# Side-chain changes in a nanobody against a MazG-like protein

The target was a MazG-like family protein from an unclassified *Streptomyces*.

Target sequence: MDNVWKTIGALAARFDEHDRERGVEPQESMTLQILKIGEEFGEAAQAVIGAKGTNPRKGHSHTWSDVESEVADVIVTAMVALARMRPDAPAFFAEHLREKSERFL

Starting nanobody, numbered sequentially: EVQLVESGGGLVQPGGSLRLSCAASGFLFDYYRMSWVRQAPGKGLEWIGRIKDLGSTRYNPSLKSLVTISRDNSKNTLYLQMNSLRAEDTATYYCARRAFFGFGDIGGLDIWGQGTTVTVSS

Structure prediction before any mutation:
């Protein structure tokens, strides 16, 4: 898990640096990062519809492997967003998950 | 001003290869998904594929073996590599930006370049 967060942190830092170089305001950067999570969710929804083949015009446009890939992209994008919000994202997330699991497991 | 400018088109022999470029300006390129679309003479638009901000691609199944989409976010540039070109690949090639939440293959594209023409001929 630490190697995963290390990679996520590197991606977050790259977006932060590029935005700073272009003079993007921090609030705008965060707004755009949150919108990207919504975009990935939309891709996941499309993949499910396509894998089920329930659209009569398109049929089976996606596979269940595509669904898995889109879910992974939602996770990556959300982790990047959290890392851009806080330097302690790994510890924050671990504590958040622990609290949720105690409530429901 | 938001702009997309394609380049790299021209005349190429059958079996040849060509790499098209698309220079983006006036928007935060690395936040957007980008697409390539082509239009053969007298035909409708044909979606080629799209690439996400971090490089994941999805292609038109009929073209998947012939094309590769890539991007360089540090240069605000989108690329289309085409190989084993045939006469039927003669077309105007457009790069286009996908609007946030524009989930159609073509219908979700809000900003288009002027296109670059590729002619495949002996």
């Amino acid at each position: 898990m630490d190697n995963v967060w290390k990679t996520i942190g590197a991606l977050a830092a790259r977006f932060d640096e590029h935005d700073r170089e272009r003079g993007v305001e921090p609030q705008e950067s965060m707004t755009l990062q949150i919108l990207k999570i919504g975009e990935e969710f939309g891709e996941a929804a499309q993949a499910v519809i396509g894998a089920k083949g329930t659209n009569p015009r398109k049929g089976h446009s996606h596979t269940w492997s595509d669904v898995e890939s889109e879910v992974a992209d939602v996770i990556v994008t959300a982790m990047v967003a959290l890392a851009r919000m806080r330097p302690d994202a790994p510890a924050f997330f671990a504590e958040h998950l622990r609290e949720k699991s105690e409530r429901f497991l | 001003e938001v702009q997309l400018v394609e380049s790299g088109g021209g005349l190429v022999q059958p079996g040849g290869s060509l790499r098209l470029s698309c220079a983006a300006s006036g928007f935060l390129f690395d936040y957007y998904r980008m697409s390539w679309v082509r239009q053969a003479p007298g035909k409708g638009l044909e979606w080629i594929g799209r690439i996400k901000d971090l490089g994941s691609t999805r292609y038109n199944p009929s073209l998947k073996s012939l094309v590769t989409i890539s991007r360089d976010n540090s240069k605000n540039t989108l690329y289309l590599q085409m190989n084993s070109l045939r006469a039927e690949d003669t077309a105007t090639y457009y790069c286009a930006r996908r609007a946030f939440f524009g989930f159609g293959d073509i219908g979700g594209l809000d900003i288009w370049g002027q296109g670059t023409t590729v002619t495949v001929s002996s």

Every structure and binding outcome described here was computed, and none was measured.

## The charged contacts and their flanks

The first variant combined L28W/R33H/K52H, and its predicted affinity fell sharply. In the starting nanobody, L28 lay against target R22 and V24, R33 formed salt bridges with target E39 and E43, and K52 with target E40, E70 and D73. The variant could not be placed reliably on the target. Histidine, short and mostly neutral, probably suited this acidic surface poorly, although the tryptophan may also have contributed.

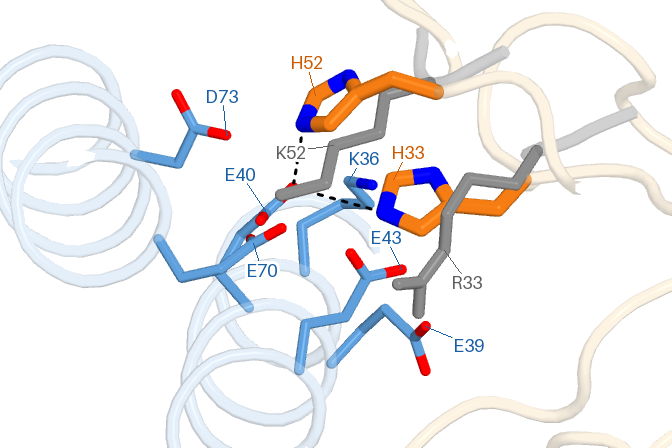
R33H and K52H near target E39, E40, E43, E70 and D73, with old side chains gray, new ones orange and target residues blue. In every panel, a dashed line is a polar contact in that particular model; the text follows the consensus of the predictions, so the two can differ.

The sequence containing D30V/K52H/R58S was predicted to bind more loosely than the starting design. V30 exchanged polar bonds to target H18 and R22 for packing against target F15 and H18. Neither H52 nor S58 held a lasting contact, and binder R33 and R50 lost their bridges to target E43. The missing charge pairs plausibly outweighed any new packing.

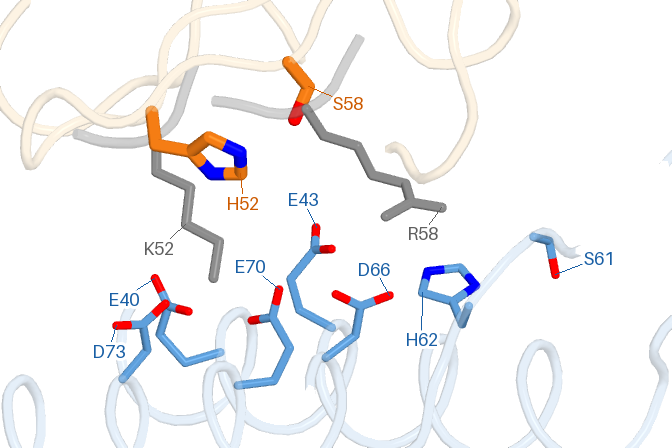
K52H and R58S beside target E40, E43, S61, H62, D66, E70 and D73.

Once F103Y was made in CDR3, the modelled interaction was essentially preserved. The ring still rested on target G42 and Q46, but traded packing on target E39 and a hydrogen bond to Q46 for a hydrogen bond to the target G38 backbone. The exchange appeared even, and the starting sequence remained the working design.

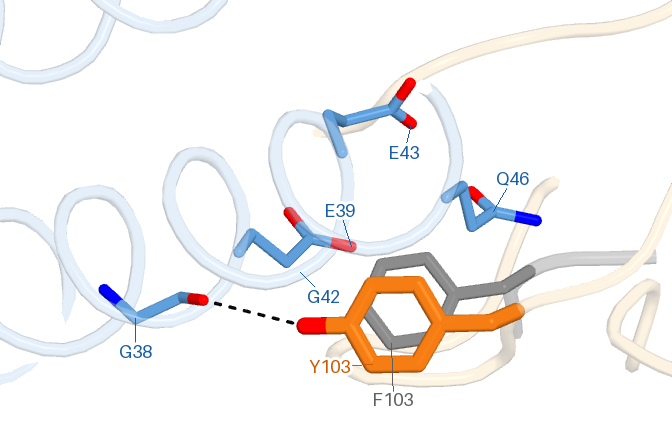
F103Y among target G38, E39, G42 and Q46.

With Y31F/S56G/F100Y, computed affinity worsened. Lacking a hydroxyl, F31 could not keep the tyrosine's hydrogen bonds to target D19 and R84. G56 gave up only a glancing contact with target D73, and Y100 kept the phenylalanine's packing partners. The hydroxyl was therefore a likely cause, though its removal was not tested alone.

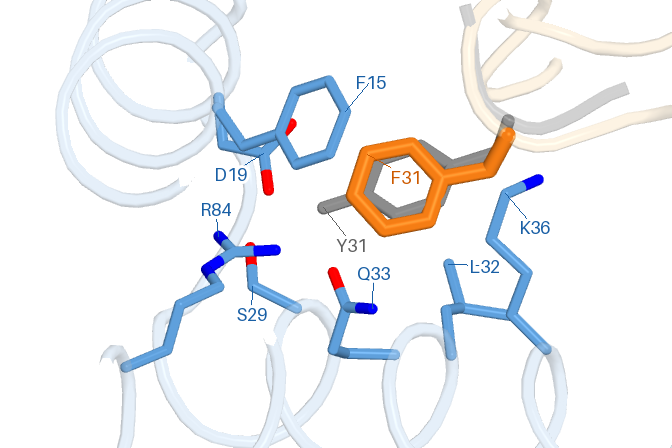
Y31F with target D19, L32, Q33, K36 and R84.

## The nonpolar contacts of CDR1 and CDR2

The variant carrying L54D was predicted to bind far more loosely. L54 had packed against target F15, whereas the aspartate lost that contact and approached target D73. Charge repulsion probably compounded the loss of hydrophobic packing.

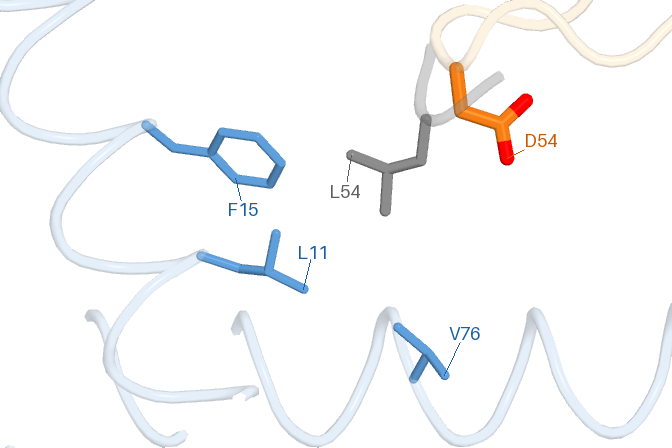
L54D near target L11, F15 and V76.

After L28F/L54T/R98Q, the modelled interaction was severely undermined. F28 left target R22 and lay on target V24, E28 and L32. T54 made no persistent contact, and Q98 only grazed target E43, with which the arginine had paired. Packing and charge were lost together, so their effects could not be separated.

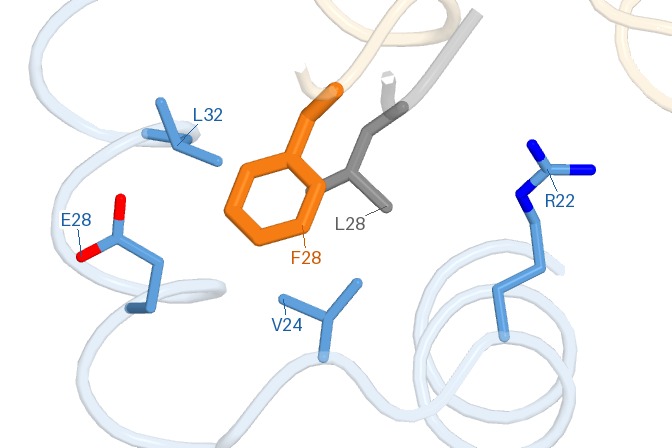
L28F alongside target R22, V24, E28 and L32.

For L54S alone, predicted affinity declined. Serine lost the contact with target F15 without adding a charge. This suggested that the leucine's packing mattered in itself, and that aspartate had carried a further penalty.

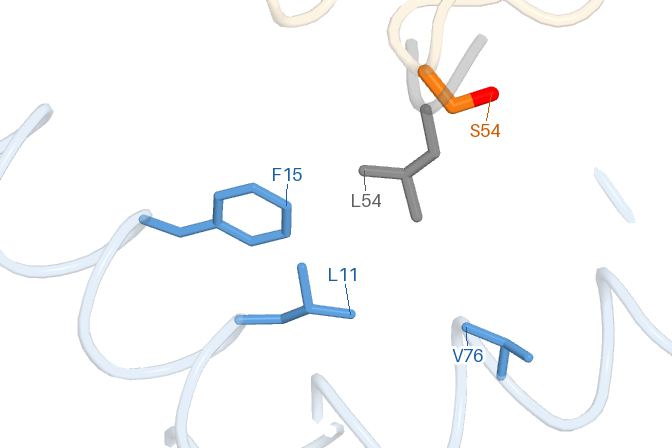
L54S with target L11, F15 and V76.

## CDR3 and the edges of the interface

The sequence containing F100R was predicted to bind more tightly and became the working design. F100 had rested on target L32, L35 and E39. Arginine gave up the two leucines but kept its packing on E39 and added a salt bridge to it. Matching this acid apparently repaid the lost packing, even though binder R98 ceased to pair with target E43.

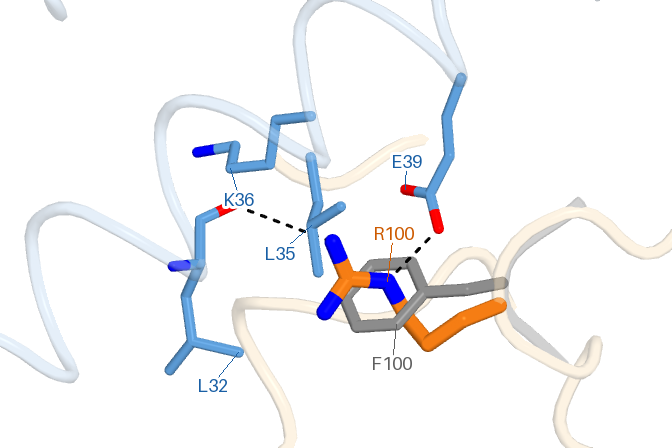
F100R beside target L32, L35, K36 and E39.

Once D30L/R58H/F103S was added, the modelled interaction was strengthened, and all three changes were carried forward. D30 had bonded to target H18 and R22 but sat near the like charge of target D19; L30 instead packed on target F15 and H18. H58 kept hydrogen bonds to target H62 and the S61 backbone while losing the bridge to target D66, and S103 gave up the ring's packing. Elsewhere, binder R33 gained a bridge to target E40 and R98 recovered target E43. This variant alone could not apportion the gain.

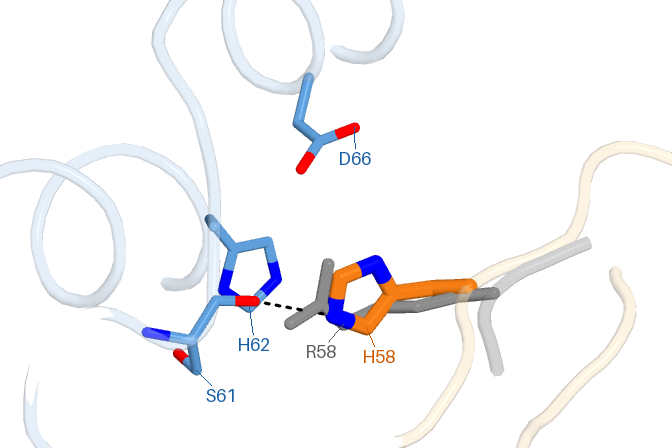
R58H next to target S61, H62 and D66.

## The surface around target F15, H18 and K36

With L30H/D53Q/L54W, computed affinity dropped steeply. H30 replaced packing on target F15 and H18 with a hydrogen bond to target D19. Q53 lost the salt bridge to target K36, though it bonded to target E39. W54 touched target F15 alone, where leucine had by now also reached target L11. Any of these losses could have contributed.

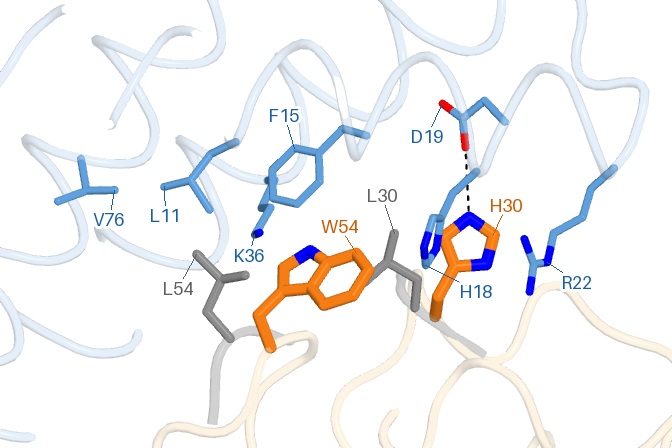
L54W and L30H around target L11, F15, H18 and D19.

The variant carrying Y31D was expected to bind more loosely. Tyrosine had packed across target H18, D19, L32 and K36 and hydrogen-bonded to target D19 and R84. Aspartate offered a salt bridge to K36 but placed a like charge near D19, apparently a poor substitute for the ring and hydroxyl.

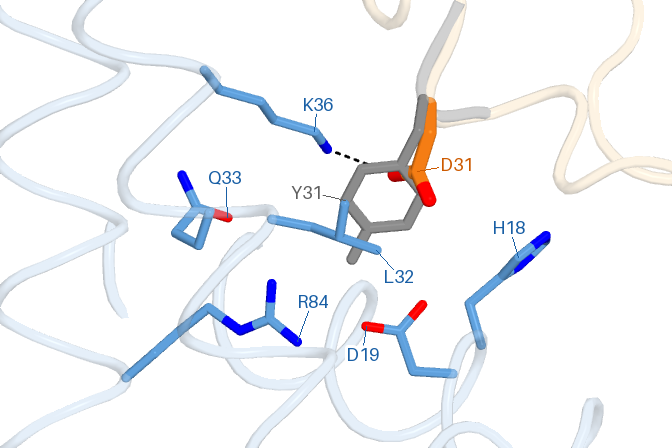
Y31D among target H18, D19, L32, K36 and R84.

After L28M/G104T/D105F, the predicted interaction was greatly weakened. M28 kept target V24 and exchanged target R22 for H18 and L32. T104 lost a faint contact with target Q46, while F105 reached target G38 and F41 from a previously unengaged position. The contacts did not explain so large a decline.

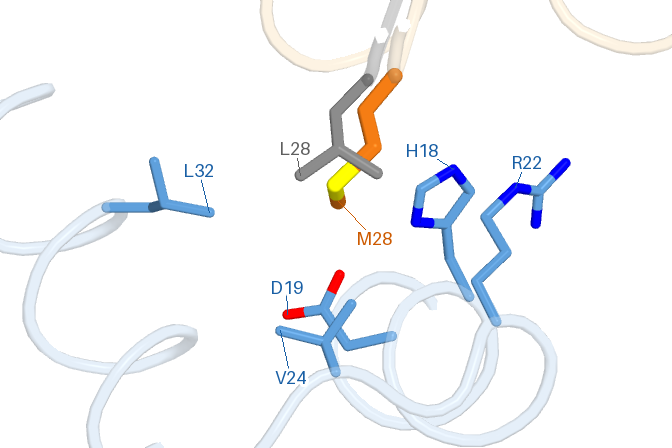
L28M near target H18, R22, V24 and L32.

For the reversion L30D, modelled affinity worsened. Aspartate regained its bonds to target H18 and R22 but lost the packing on F15 and H18; binder Y31 also released target H18, and L54 released target L11. This isolated a benefit of L30, suggesting that these aromatic target residues were better met by a nonpolar side chain than by an acid.

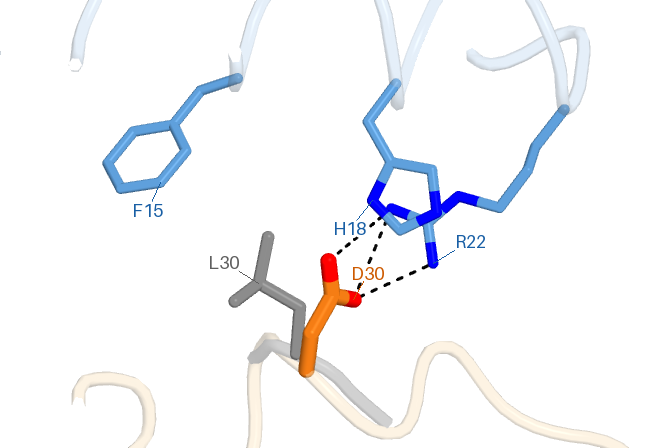
L30D with target F15, H18 and R22.

The sequence containing L54Y was predicted to bind less tightly. Tyrosine packed on target L11 and F15 as leucine had, but binder S56 lost a hydrogen bond to target D73. The larger ring may have shifted CDR2, implying that shape mattered here as well as hydrophobicity.

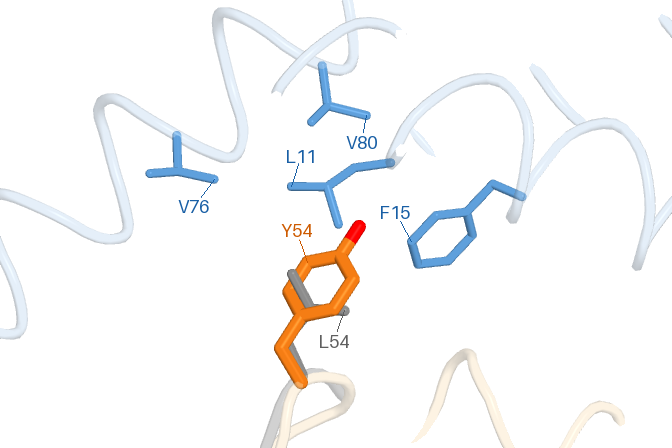
L54Y beside target L11, F15, V76 and V80.

Once D53E was made, the computed interaction was undermined. Glutamate kept the bridge to target K36 but lay near target E39 as well as E40, and binder R33 lost its bridge to E39. The extra methylene probably carried the charge too far toward the target's acids.

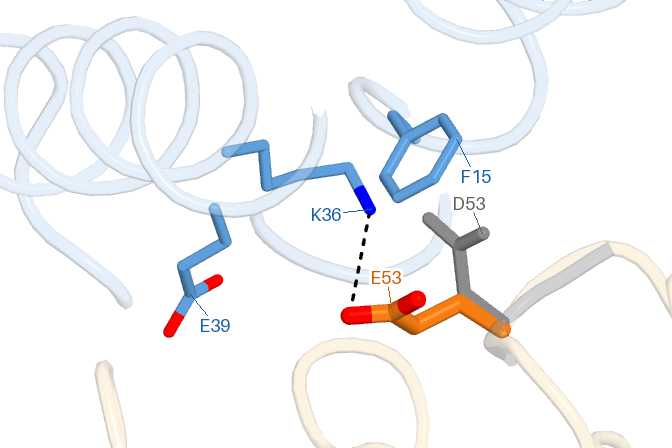
D53E near target F15, K36 and E39.

With L30F/R50F/G104I, predicted affinity was much worse. F30 retained the leucine's partners, target F15 and H18, and I104 lost only a marginal contact. F50 rested on target E43 but could not replace the arginine's salt bridges to target E43 and E70. That loss was the likeliest cause, although it was not isolated.

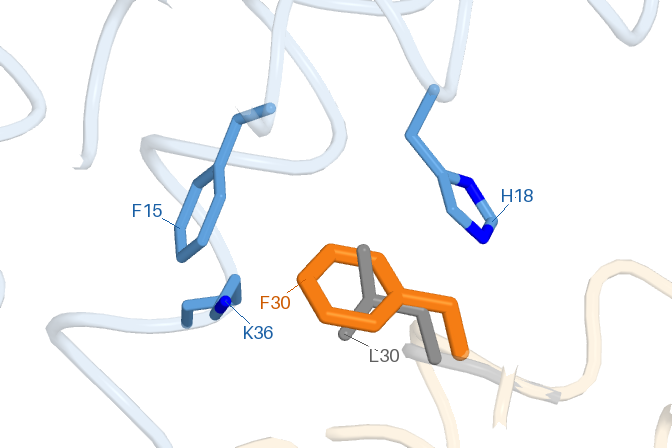
L30F with target F15, H18 and K36.

## The interface as a whole

The best design by prediction carried D30L/R58H/F100R/F103S relative to the start.

Final sequence: EVQLVESGGGLVQPGGSLRLSCAASGFLFLYYRMSWVRQAPGKGLEWIGRIKDLGSTHYNPSLKSLVTISRDNSKNTLYLQMNSLRAEDTATYYCARRARFGSGDIGGLDIWGQGTTVTVSS

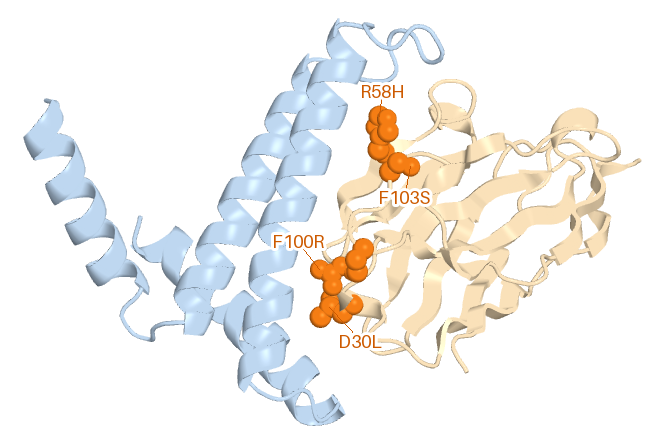
The final complex, with the target pale blue, the binder pale orange and side chains that differ from the start as orange spheres.

The predictions favored a binder that met the acidic helical surface of target E39, E40, E43, E70 and D73 with long, positively charged side chains: R33, R50, K52, R98 and R100. Only R100 was tested singly, but every variant removing one of the others fared worse. Beside this surface, the models preferred leucines at binder positions 30 and 54 against target L11, F15 and H18, a tyrosine at 31 for both packing and hydrogen bonds, and a short acid at 53 facing target K36. Binder positions 58 and 103 appeared more tolerant.

The predictions disfavored stripping away the basic residues, placing acids at binder positions 30, 31 or 54, lengthening the acid at 53, and replacing L54 with either a small polar residue or a bulky aromatic one.